# Reading a nanobody interface on a DUF732 protein

A lone tyrosine, set among aspartates and a glutamate on a helix, marked the site studied here. The target was a DUF732 domain-containing protein from Nocardiopsaceae, and the binder was a 113-residue nanobody.

Target sequence: MRALTATLAALALTAATACGNSGPDLPEHEQAFLDALYEDAKQAGSGIHGLGDQDNLDLGYAVCEDLADGMAPTDVVASLQPAGEETPISKVASSLVGHADVYLCDTDE

Starting binder: DVQLQASGGGSVQAGGSLRLSCVASQNISSFSSMGWYRQVPGSQRERVALILPRATVEAGSVEGRFTISRDNAKNSIYLQMNNLKPEDSAVYYCRAHRSRSYWGQGTQVTVSS

The two are predicted to dock like this:
């Protein structure tokens, strides 16, 4: 009857996942937000990483609170874009709102 | 727990200025963000200013007329409101965030033409 000789080479994948951007005790969804934001900031020429990881997370959660209060996403974007000069935040405001909605806003009410 | 006390509202003629204050019962350097919001009855609440440890953002809708600031020694944030217009009339609220949001009671701003 069937003899399945499956030779599974057990690859001990010691891939160094520790070289990911997971900071100590940073939840995966928060790291995913930062990774997505910083990738988009690179393409937009925004220096938003200079605020630091925690300030960018705090900004993302402030966006979440505005969305939960019923602000339309386009109005939240506009609230991050002051009149006049471009800022690191204003350059990525649309991306920041979108990534906060995806990664931050449905975790821990 | 955290308590926020907003003050400084009142009635003013168009073109005038007001300074709102929000005093926290705890050290404000422990909050991840603080901000000022306004609401007219029947409308959505609008954020007009946000302050982070190293950045401030004022909404485009206030056209550069409002400035948020912080004084850690007084556990306070402020909203300087210049060149006030009738459409700035609203109840203004401060908010602070640390793991959850805390809201102050509102202070009424009324701008007469």
């Amino acid at each position: 009857m069937r003899a399945l000789t499956a030779t599974l080479a057990a690859l001990a994948l010691t891939a160094a996942t520790a070289c990911g951007n997971s900071g100590p005790d940073l939840p995966e969804h928060e790291q995913a937000f930062l990774d997505a934001l910083y990738e988009d900031a690179k393409q937009a020429g925004s220096g938003i990483h200079g605020l630091g990881d925690q300030d960018n997370l705090d900004l993302g959660y402030a966006v979440c609170e505005d969305l939960a209060d019923g602000m339309a996403p386009t109005d939240v974007v506009a609230s991050l874009q002051p009149a006049g000069e471009e800022t690191p935040i204003s350059k990525v405001a649309s991306s920041l709102v979108g990534h906060a909605d995806v990664y931050l806003c449905d975790t821990d009410e | 727990d955290v308590q926020l006390q907003a003050s400084g509202g009142g009635s003013v003629q168009a073109g005038g200025s007001l300074r709102l204050s929000c005093v926290a019962s705890q050290n404000i350097s422990s909050f991840s963000s603080m901000g000022w919001y306004r609401q007219v009855p029947g409308s959505q609440r609008e954020r007009v200013a946000l302050i982070l440890p190293r950045a401030t953002v004022e909404a485009g809708s206030v056209e550069g007329r409002f400035t948020i600031s912080r004084d850690n020694a007084k556990n306070s944030i402020y909203l300087q409101m210049n060149n006030l217009k009738p459409e700035d009339s609203a109840v203004y609220y401060c908010r602070a965030h640390r793991s959850r949001s805390y809201w102050g009671q509102g202070t009424q701003v009324t701008v007469s033409s």

Nothing was measured at the bench: every structure and outcome was computed. Numbering runs sequentially along each chain, not by an antibody scheme. Each trial edited the best binder so far, called the template.

## The CDR loops against the acidic helix

Trial 1 combined Leu52→Pro + Ser101→Gly. The binder's Leu52, in CDR2, had rested on target Leu59, and its Ser101, in CDR3, had hydrogen-bonded to target Glu65. The pair made for a far worse predicted binder. No reliable complex emerged. Proline may have distorted the loop and glycine removed a bonding hydroxyl, but their effects could not be separated.

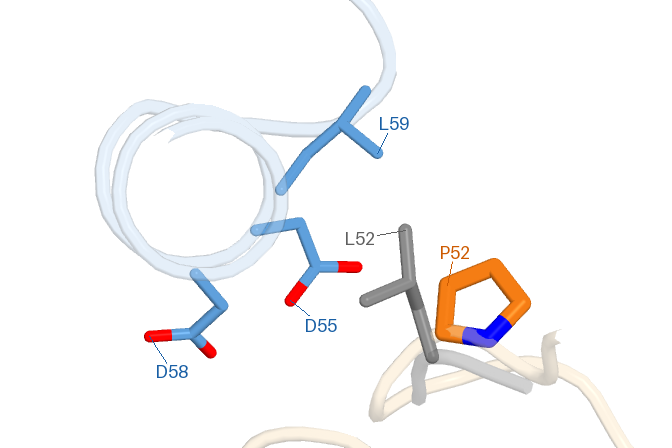
Leu52→Pro is overlaid on the template's pose, with the old side chain gray, the new one orange, and target Asp55, Asp58 and Leu59 blue. In every panel, a dashed line is a polar contact in that particular model; the description keeps to bonds found in a majority of the models.

Trial 2 made Leu50→Tyr + Leu52→Phe in CDR2, where Leu50 had grazed target Leu59 and Ala62, and Leu52 had leaned on that same leucine. Predicted binding went down sharply. The binder could not be placed with confidence, perhaps because two aromatic rings needed more room than the helix allowed.

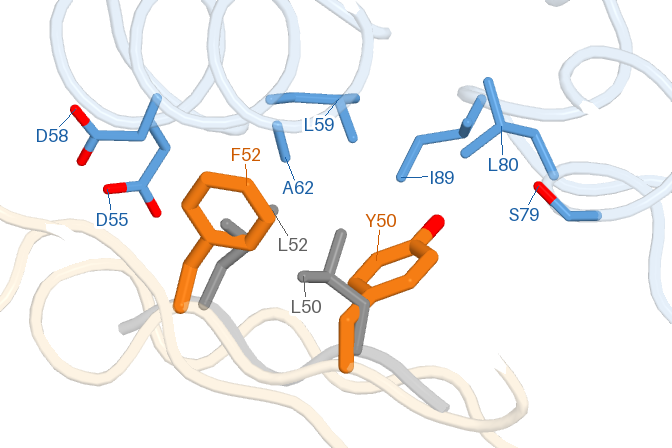
Leu50→Tyr + Leu52→Phe is overlaid on the template's pose near target Leu59, Ala62 and Leu80.

Trial 3 paired Ser32→Gly + His97→Tyr. Ser32 in CDR1 had lain against target Asp58, and His97 in CDR3 had hydrogen-bonded to target Glu65. As a result of these edits, computed affinity increased greatly, and this became the template. Gly32 only skimmed Asp58, Tyr97 lay against target Tyr61 and Glu65, and the binder's framework Tyr37 settled onto target Asp66. The added aromatic packing plausibly helped, though neither edit was isolated.

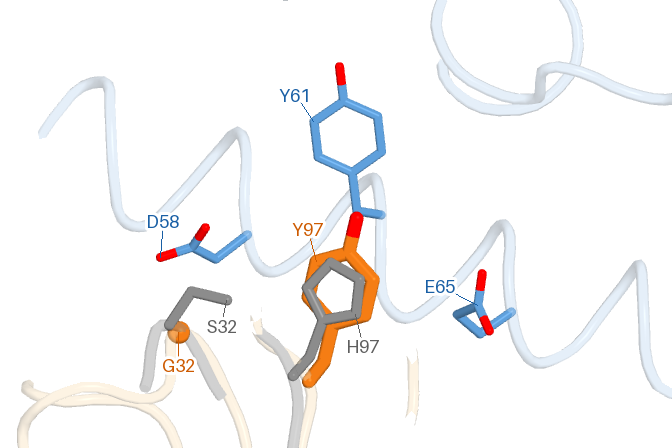
Ser32→Gly + His97→Tyr appears with target Asp58, Tyr61 and Glu65.

Trial 4 tried Val57→Ile + Tyr97→His. Val57 in CDR2 had touched target Leu80, and Tyr97 had covered target Tyr61 and Glu65. With these edits, affinity was expected to decrease. Ile57 additionally reached target Ile89, but His97 only brushed its partners and binder Tyr37 lost its packing against target Asp66. Those losses may have outweighed the gain.

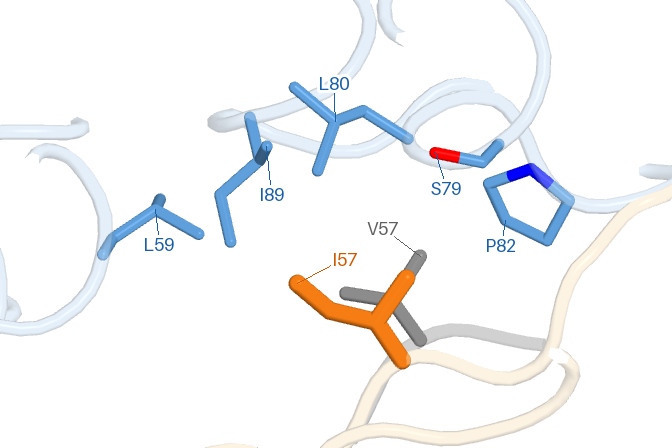
Val57→Ile is shown near target Leu59, Leu80 and Ile89.

Trial 5 brought Gly32→Val + Ser101→Thr, replacing the glycine beside target Asp58 and the serine bonded to target Glu65. When they were introduced, the modelled complex was much weaker. Its geometry was uncertain; either branched side chain might have crowded its surroundings.

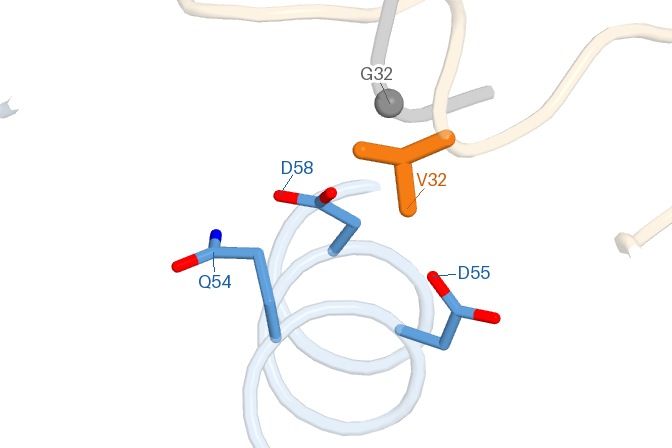
Gly32→Val appears beside target Gln54, Asp55 and Asp58.

Trial 6 was Arg95→Ser in CDR3. This arginine had formed a salt bridge with target Glu65 at the start, but only grazed it in the template. When the edit was applied, contact with the target was predicted to weaken greatly. Ser95 found no lasting partner. Arginine may have offset the helix's negative charge or supported its own loop.

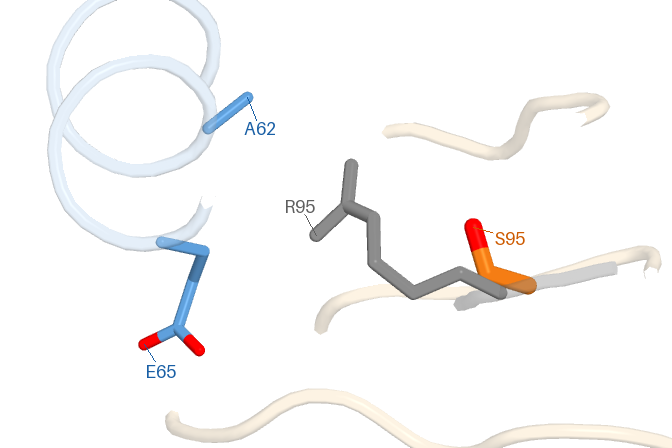
Arg95→Ser is shown with target Ala62 and Glu65.

## CDR2 and its neighbours across the two helices

Trial 7 joined Gly32→Tyr + Ala59→Tyr. Gly32 had skimmed target Asp58, while Ala59 in CDR2 had sat against target Ser79 on a second helix. The edits made for a much poorer binder in the prediction. No dependable arrangement was found, and bulk at either formerly small position could have held the proteins apart.

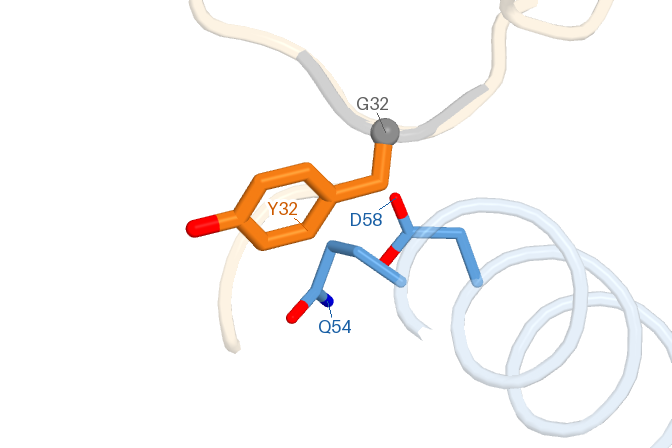
Gly32→Tyr is overlaid on the template's pose beside target Gln54 and Asp58.

Trial 8 made Leu50→Glu, at the binder's light contact with target Leu59 and Ala62. Computed binding went far down. The docking became uncertain, probably because a carboxylate suited neither those nonpolar neighbours nor the acidic surface around them.

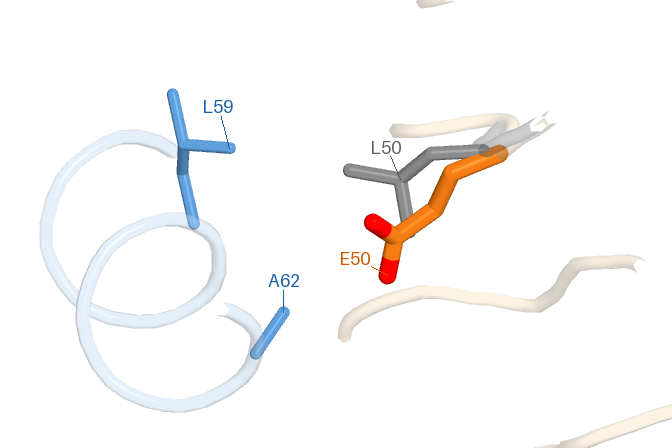
Leu50→Glu is overlaid on the template's pose by target Leu59 and Ala62.

Trial 9 was Glu58→Val in CDR2, where the glutamate had brushed target Ser79, Gln81 and Pro82. As a result, predicted affinity decreased steeply. No trustworthy pose remained. Such faint contacts did not explain so large a loss.

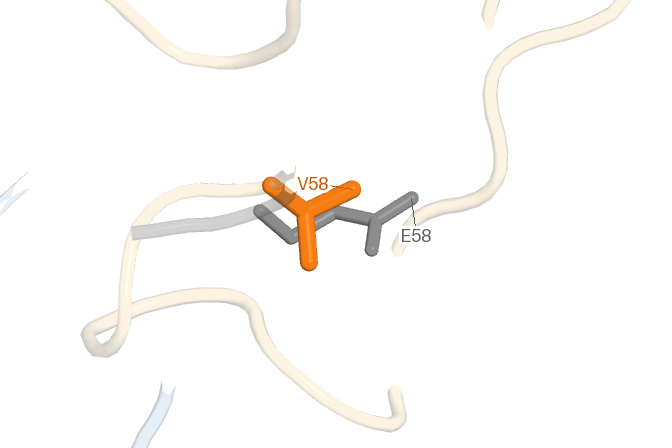
Glu58→Val is shown with no target residue close enough to draw.

Trial 10 combined Ser33→Gly + Ser101→Ile. Ser33 in CDR1 had lightly met target Asp58 and Ala62, and Ser101 had bonded to target Glu65. With this pair, affinity was expected to fall a long way. The complex could not be modelled reliably. Replacing Ser101 had again accompanied a loss, suggesting its small hydroxyl side chain mattered, though another edit was always present.

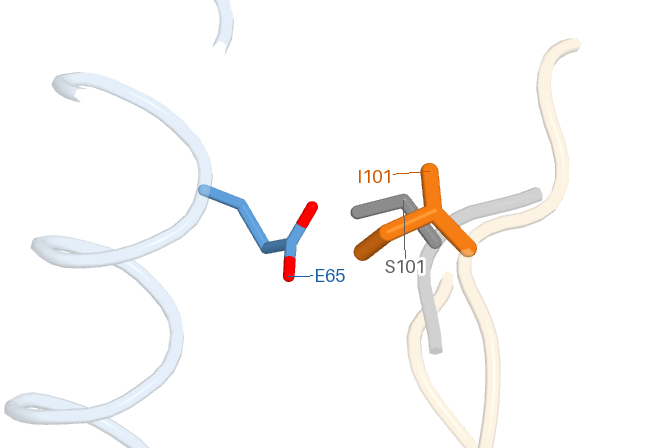
Ser101→Ile appears opposite target Glu65.

Trial 11 made Leu52→Ser, changing the binder residue that lay on target Leu59. When it was introduced, the predicted complex was far weaker. The binder had no convincing placement, which suggested that this position needed nonpolar bulk.

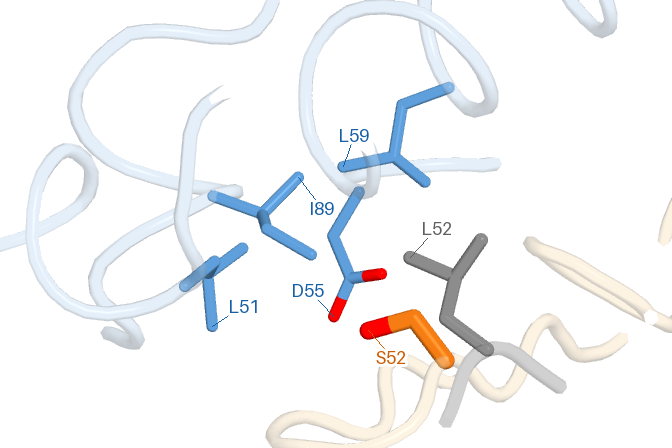
Leu52→Ser is shown among target Leu51, Asp55, Leu59 and Ile89.

Trial 12 made Leu52→Ile at the same contact with target Leu59. When it was applied, binding was predicted to strengthen, and this became the template. Ile52 rested against target Asp55 instead. Isoleucine keeps leucine's size and greasiness but branches nearer the backbone, so the gain probably came from shape.

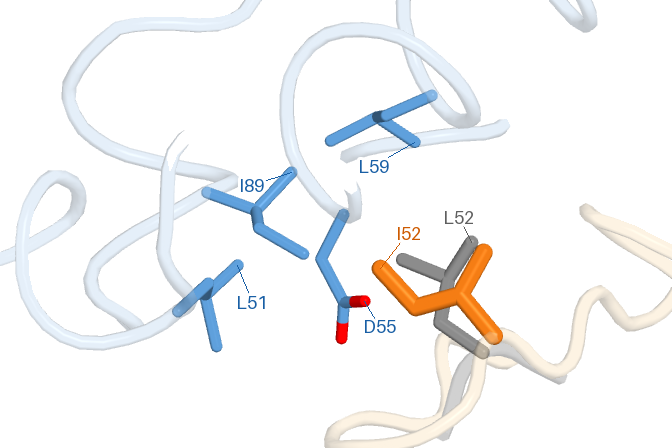
Leu52→Ile is shown among target Leu51, Asp55, Leu59 and Ile89.

Trial 13 paired Leu50→Pro + Pro53→Ile. In this template's CDR2, Leu50 had pressed on target Ala62 and Pro53 on target Asp55. The pair made for a far worse modelled binder. No credible complex formed; adding one proline and removing another may have reshaped the loop.

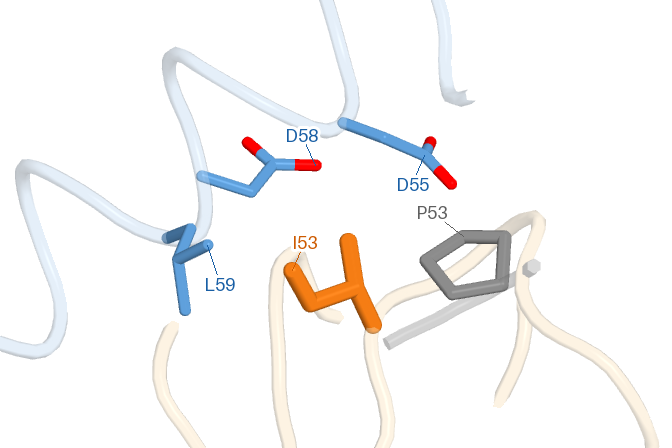
Pro53→Ile is overlaid on the template's pose near target Asp55, Asp58 and Leu59.

## Along the target helix from Leu51 to Glu65

Trial 14 tested Tyr97→His alone, where the binder's ring had lain against target Tyr61 and Glu65. Predicted binding stayed about where it was, and the template kept tyrosine. His97 still met Glu65 but no longer Tyr61. That aromatic contact thus seemed dispensable, at least with Ile52 present, a caution against crediting it for trial 3.

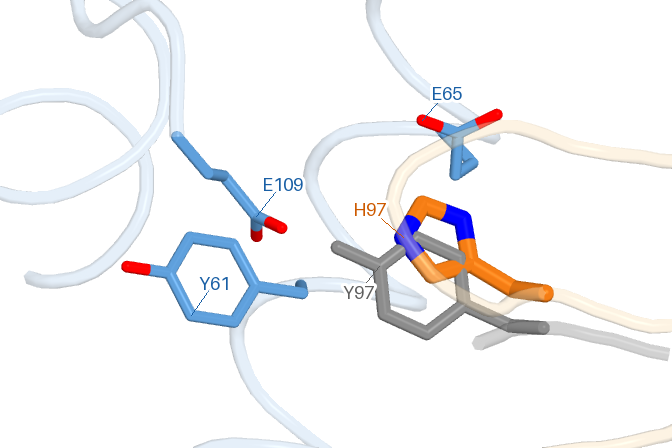
Tyr97→His appears with target Tyr61, Glu65 and Glu109.

Trial 15 made Ile52→Met + Glu58→Ser. Ile52 had touched target Asp55, and Glu58 had skirted target Ser79, Gln81 and Pro82. As a result of the edits, computed affinity decreased heavily. The pose was unresolved. Methionine's flexibility, the loss of glutamate, or both could have been responsible.

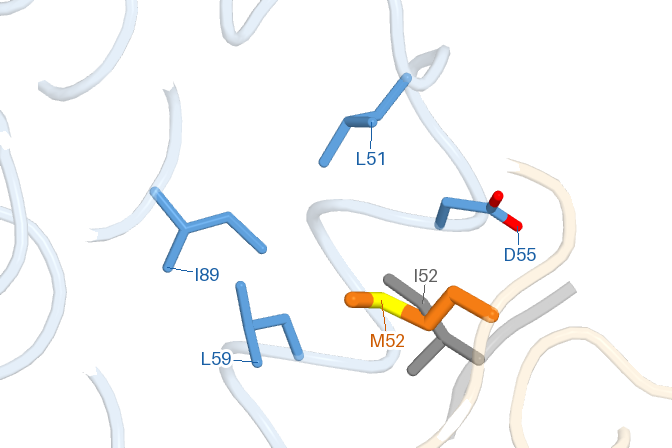
Ile52→Met is shown among target Leu51, Asp55, Leu59 and Ile89.

Trial 16 tried Arg54→Leu + Glu58→Tyr. Arg54 in CDR2 had lain against target Leu51 and Asp55, with a backbone hydrogen bond to the latter; Glu58 had brushed target Ser79, Gln81 and Pro82. With these edits, affinity was expected to drop severely. No reliable placement survived. Losing a positive charge near Asp55 may have hurt, but so may replacing Glu58.

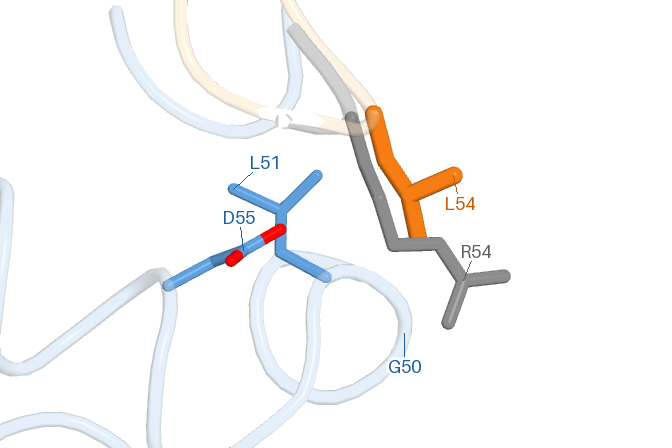
Arg54→Leu appears beside target Gly50, Leu51 and Asp55.

Trial 17 combined Ile52→Leu + Glu58→Asp, at the binder's contacts with target Asp55 and, faintly, the stretch around target Gln81. When they were introduced, the computed complex was much weaker. Its arrangement was uncertain. Leucine at 52 had supported a defined complex before, so suspicion fell on the shorter aspartate. Charge alone was apparently insufficient at binder position 58.

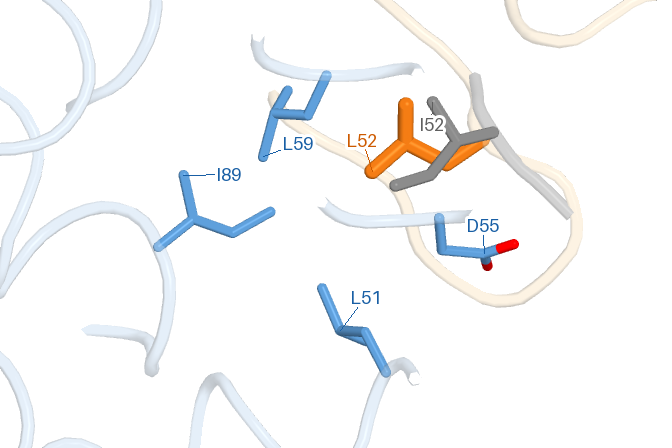
Ile52→Leu is overlaid on the template's pose near target Leu51, Asp55, Leu59 and Ile89.

Trial 18 joined Gly32→Lys + Tyr97→His. Gly32 had skimmed target Asp58, and Tyr97 had covered target Tyr61 and Glu65. When the pair was applied, contact with the target was predicted to strengthen, and this became the template. Lys32 lay along Asp58 and formed a salt bridge with target Glu109, while His97 touched Glu65 and hydrogen-bonded to Glu109. Binder Arg54 lost its contact with target Leu51. Because histidine alone had changed little in trial 14, lysine likely supplied the gain through complementary charge, possibly with histidine's help.

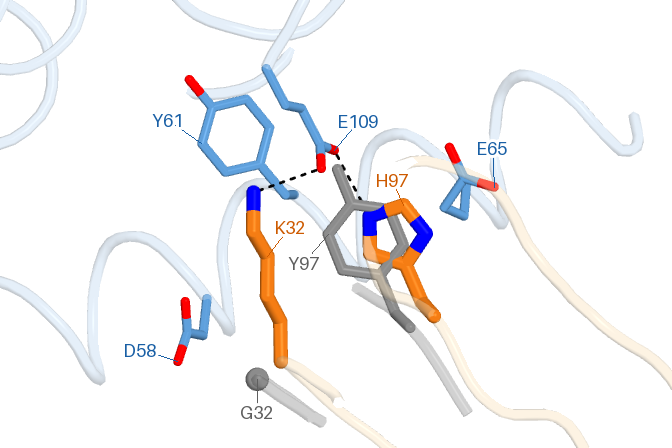
Gly32→Lys + Tyr97→His appears with target Asp58, Tyr61, Glu65 and Glu109.

Trial 19 made Leu50→Ile + Ile52→Trp, at residues that had rested on target Ala62 and Asp55 respectively. The edits made for a far worse predicted binder. No dependable pose was found. Tryptophan may have been too large, although altered branching at 50 could also have contributed.

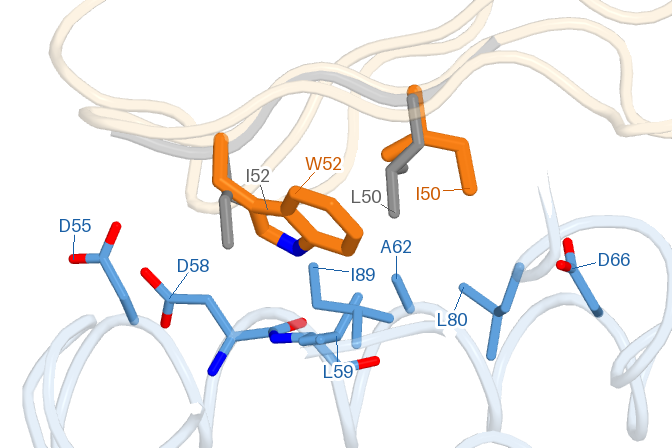
Leu50→Ile + Ile52→Trp is overlaid on the template's pose near target Asp55, Leu59 and Ala62.

## The whole interface

The best design came from trial 18 and was predicted to bind far better than the start, with a confidently modelled interface. Its net edits were Ser32→Lys + Leu52→Ile.

Final binder: DVQLQASGGGSVQAGGSLRLSCVASQNISSFKSMGWYRQVPGSQRERVALIIPRATVEAGSVEGRFTISRDNAKNSIYLQMNNLKPEDSAVYYCRAHRSRSYWGQGTQVTVSS

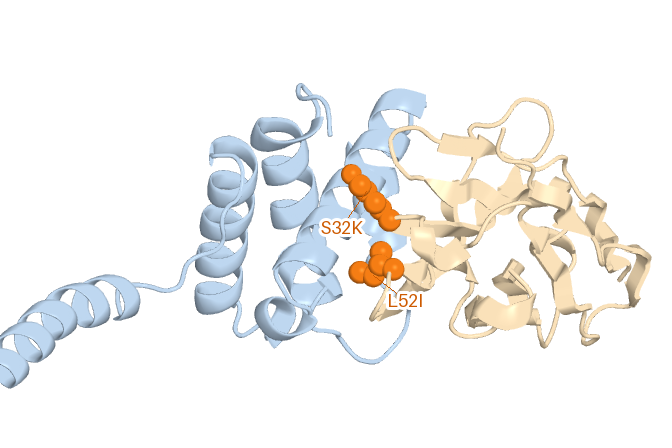
The final complex shows the target in pale blue and the binder in pale orange, with the side chains from Ser32→Lys + Leu52→Ile as orange spheres.

The predictions favored a binder that met this acidic surface with positive charges and hydrogen bonds. The binder's Lys32 and His97 engaged target Glu109, its Ser101 bonded to target Glu65, and its framework Tyr37 and Arg47, neither of them edited, held target Asp66. Position 97 accepted histidine or tyrosine about equally when tested alone. The binder's Arg95 and Glu58 were worth keeping despite their faint contacts.

In CDR2, the predictions favored medium-sized aliphatic side chains: Leu50 against target Ala62 and Ile52 against target Asp55. The binder's Pro53 and Arg54 also met Asp55, while its compact Ala55, Val57 and Ala59 fitted against target Leu51, Leu80 and Ser79, and its Gly60 bonded backbone to backbone with target Gln81. The clearest things to avoid were an acid at binder position 50, a small polar residue at 52 or 95, and replacement of Glu58. Aromatic rings or new prolines in CDR2 and substitutions at Ser101 were also disfavored, though only on the evidence of paired edits.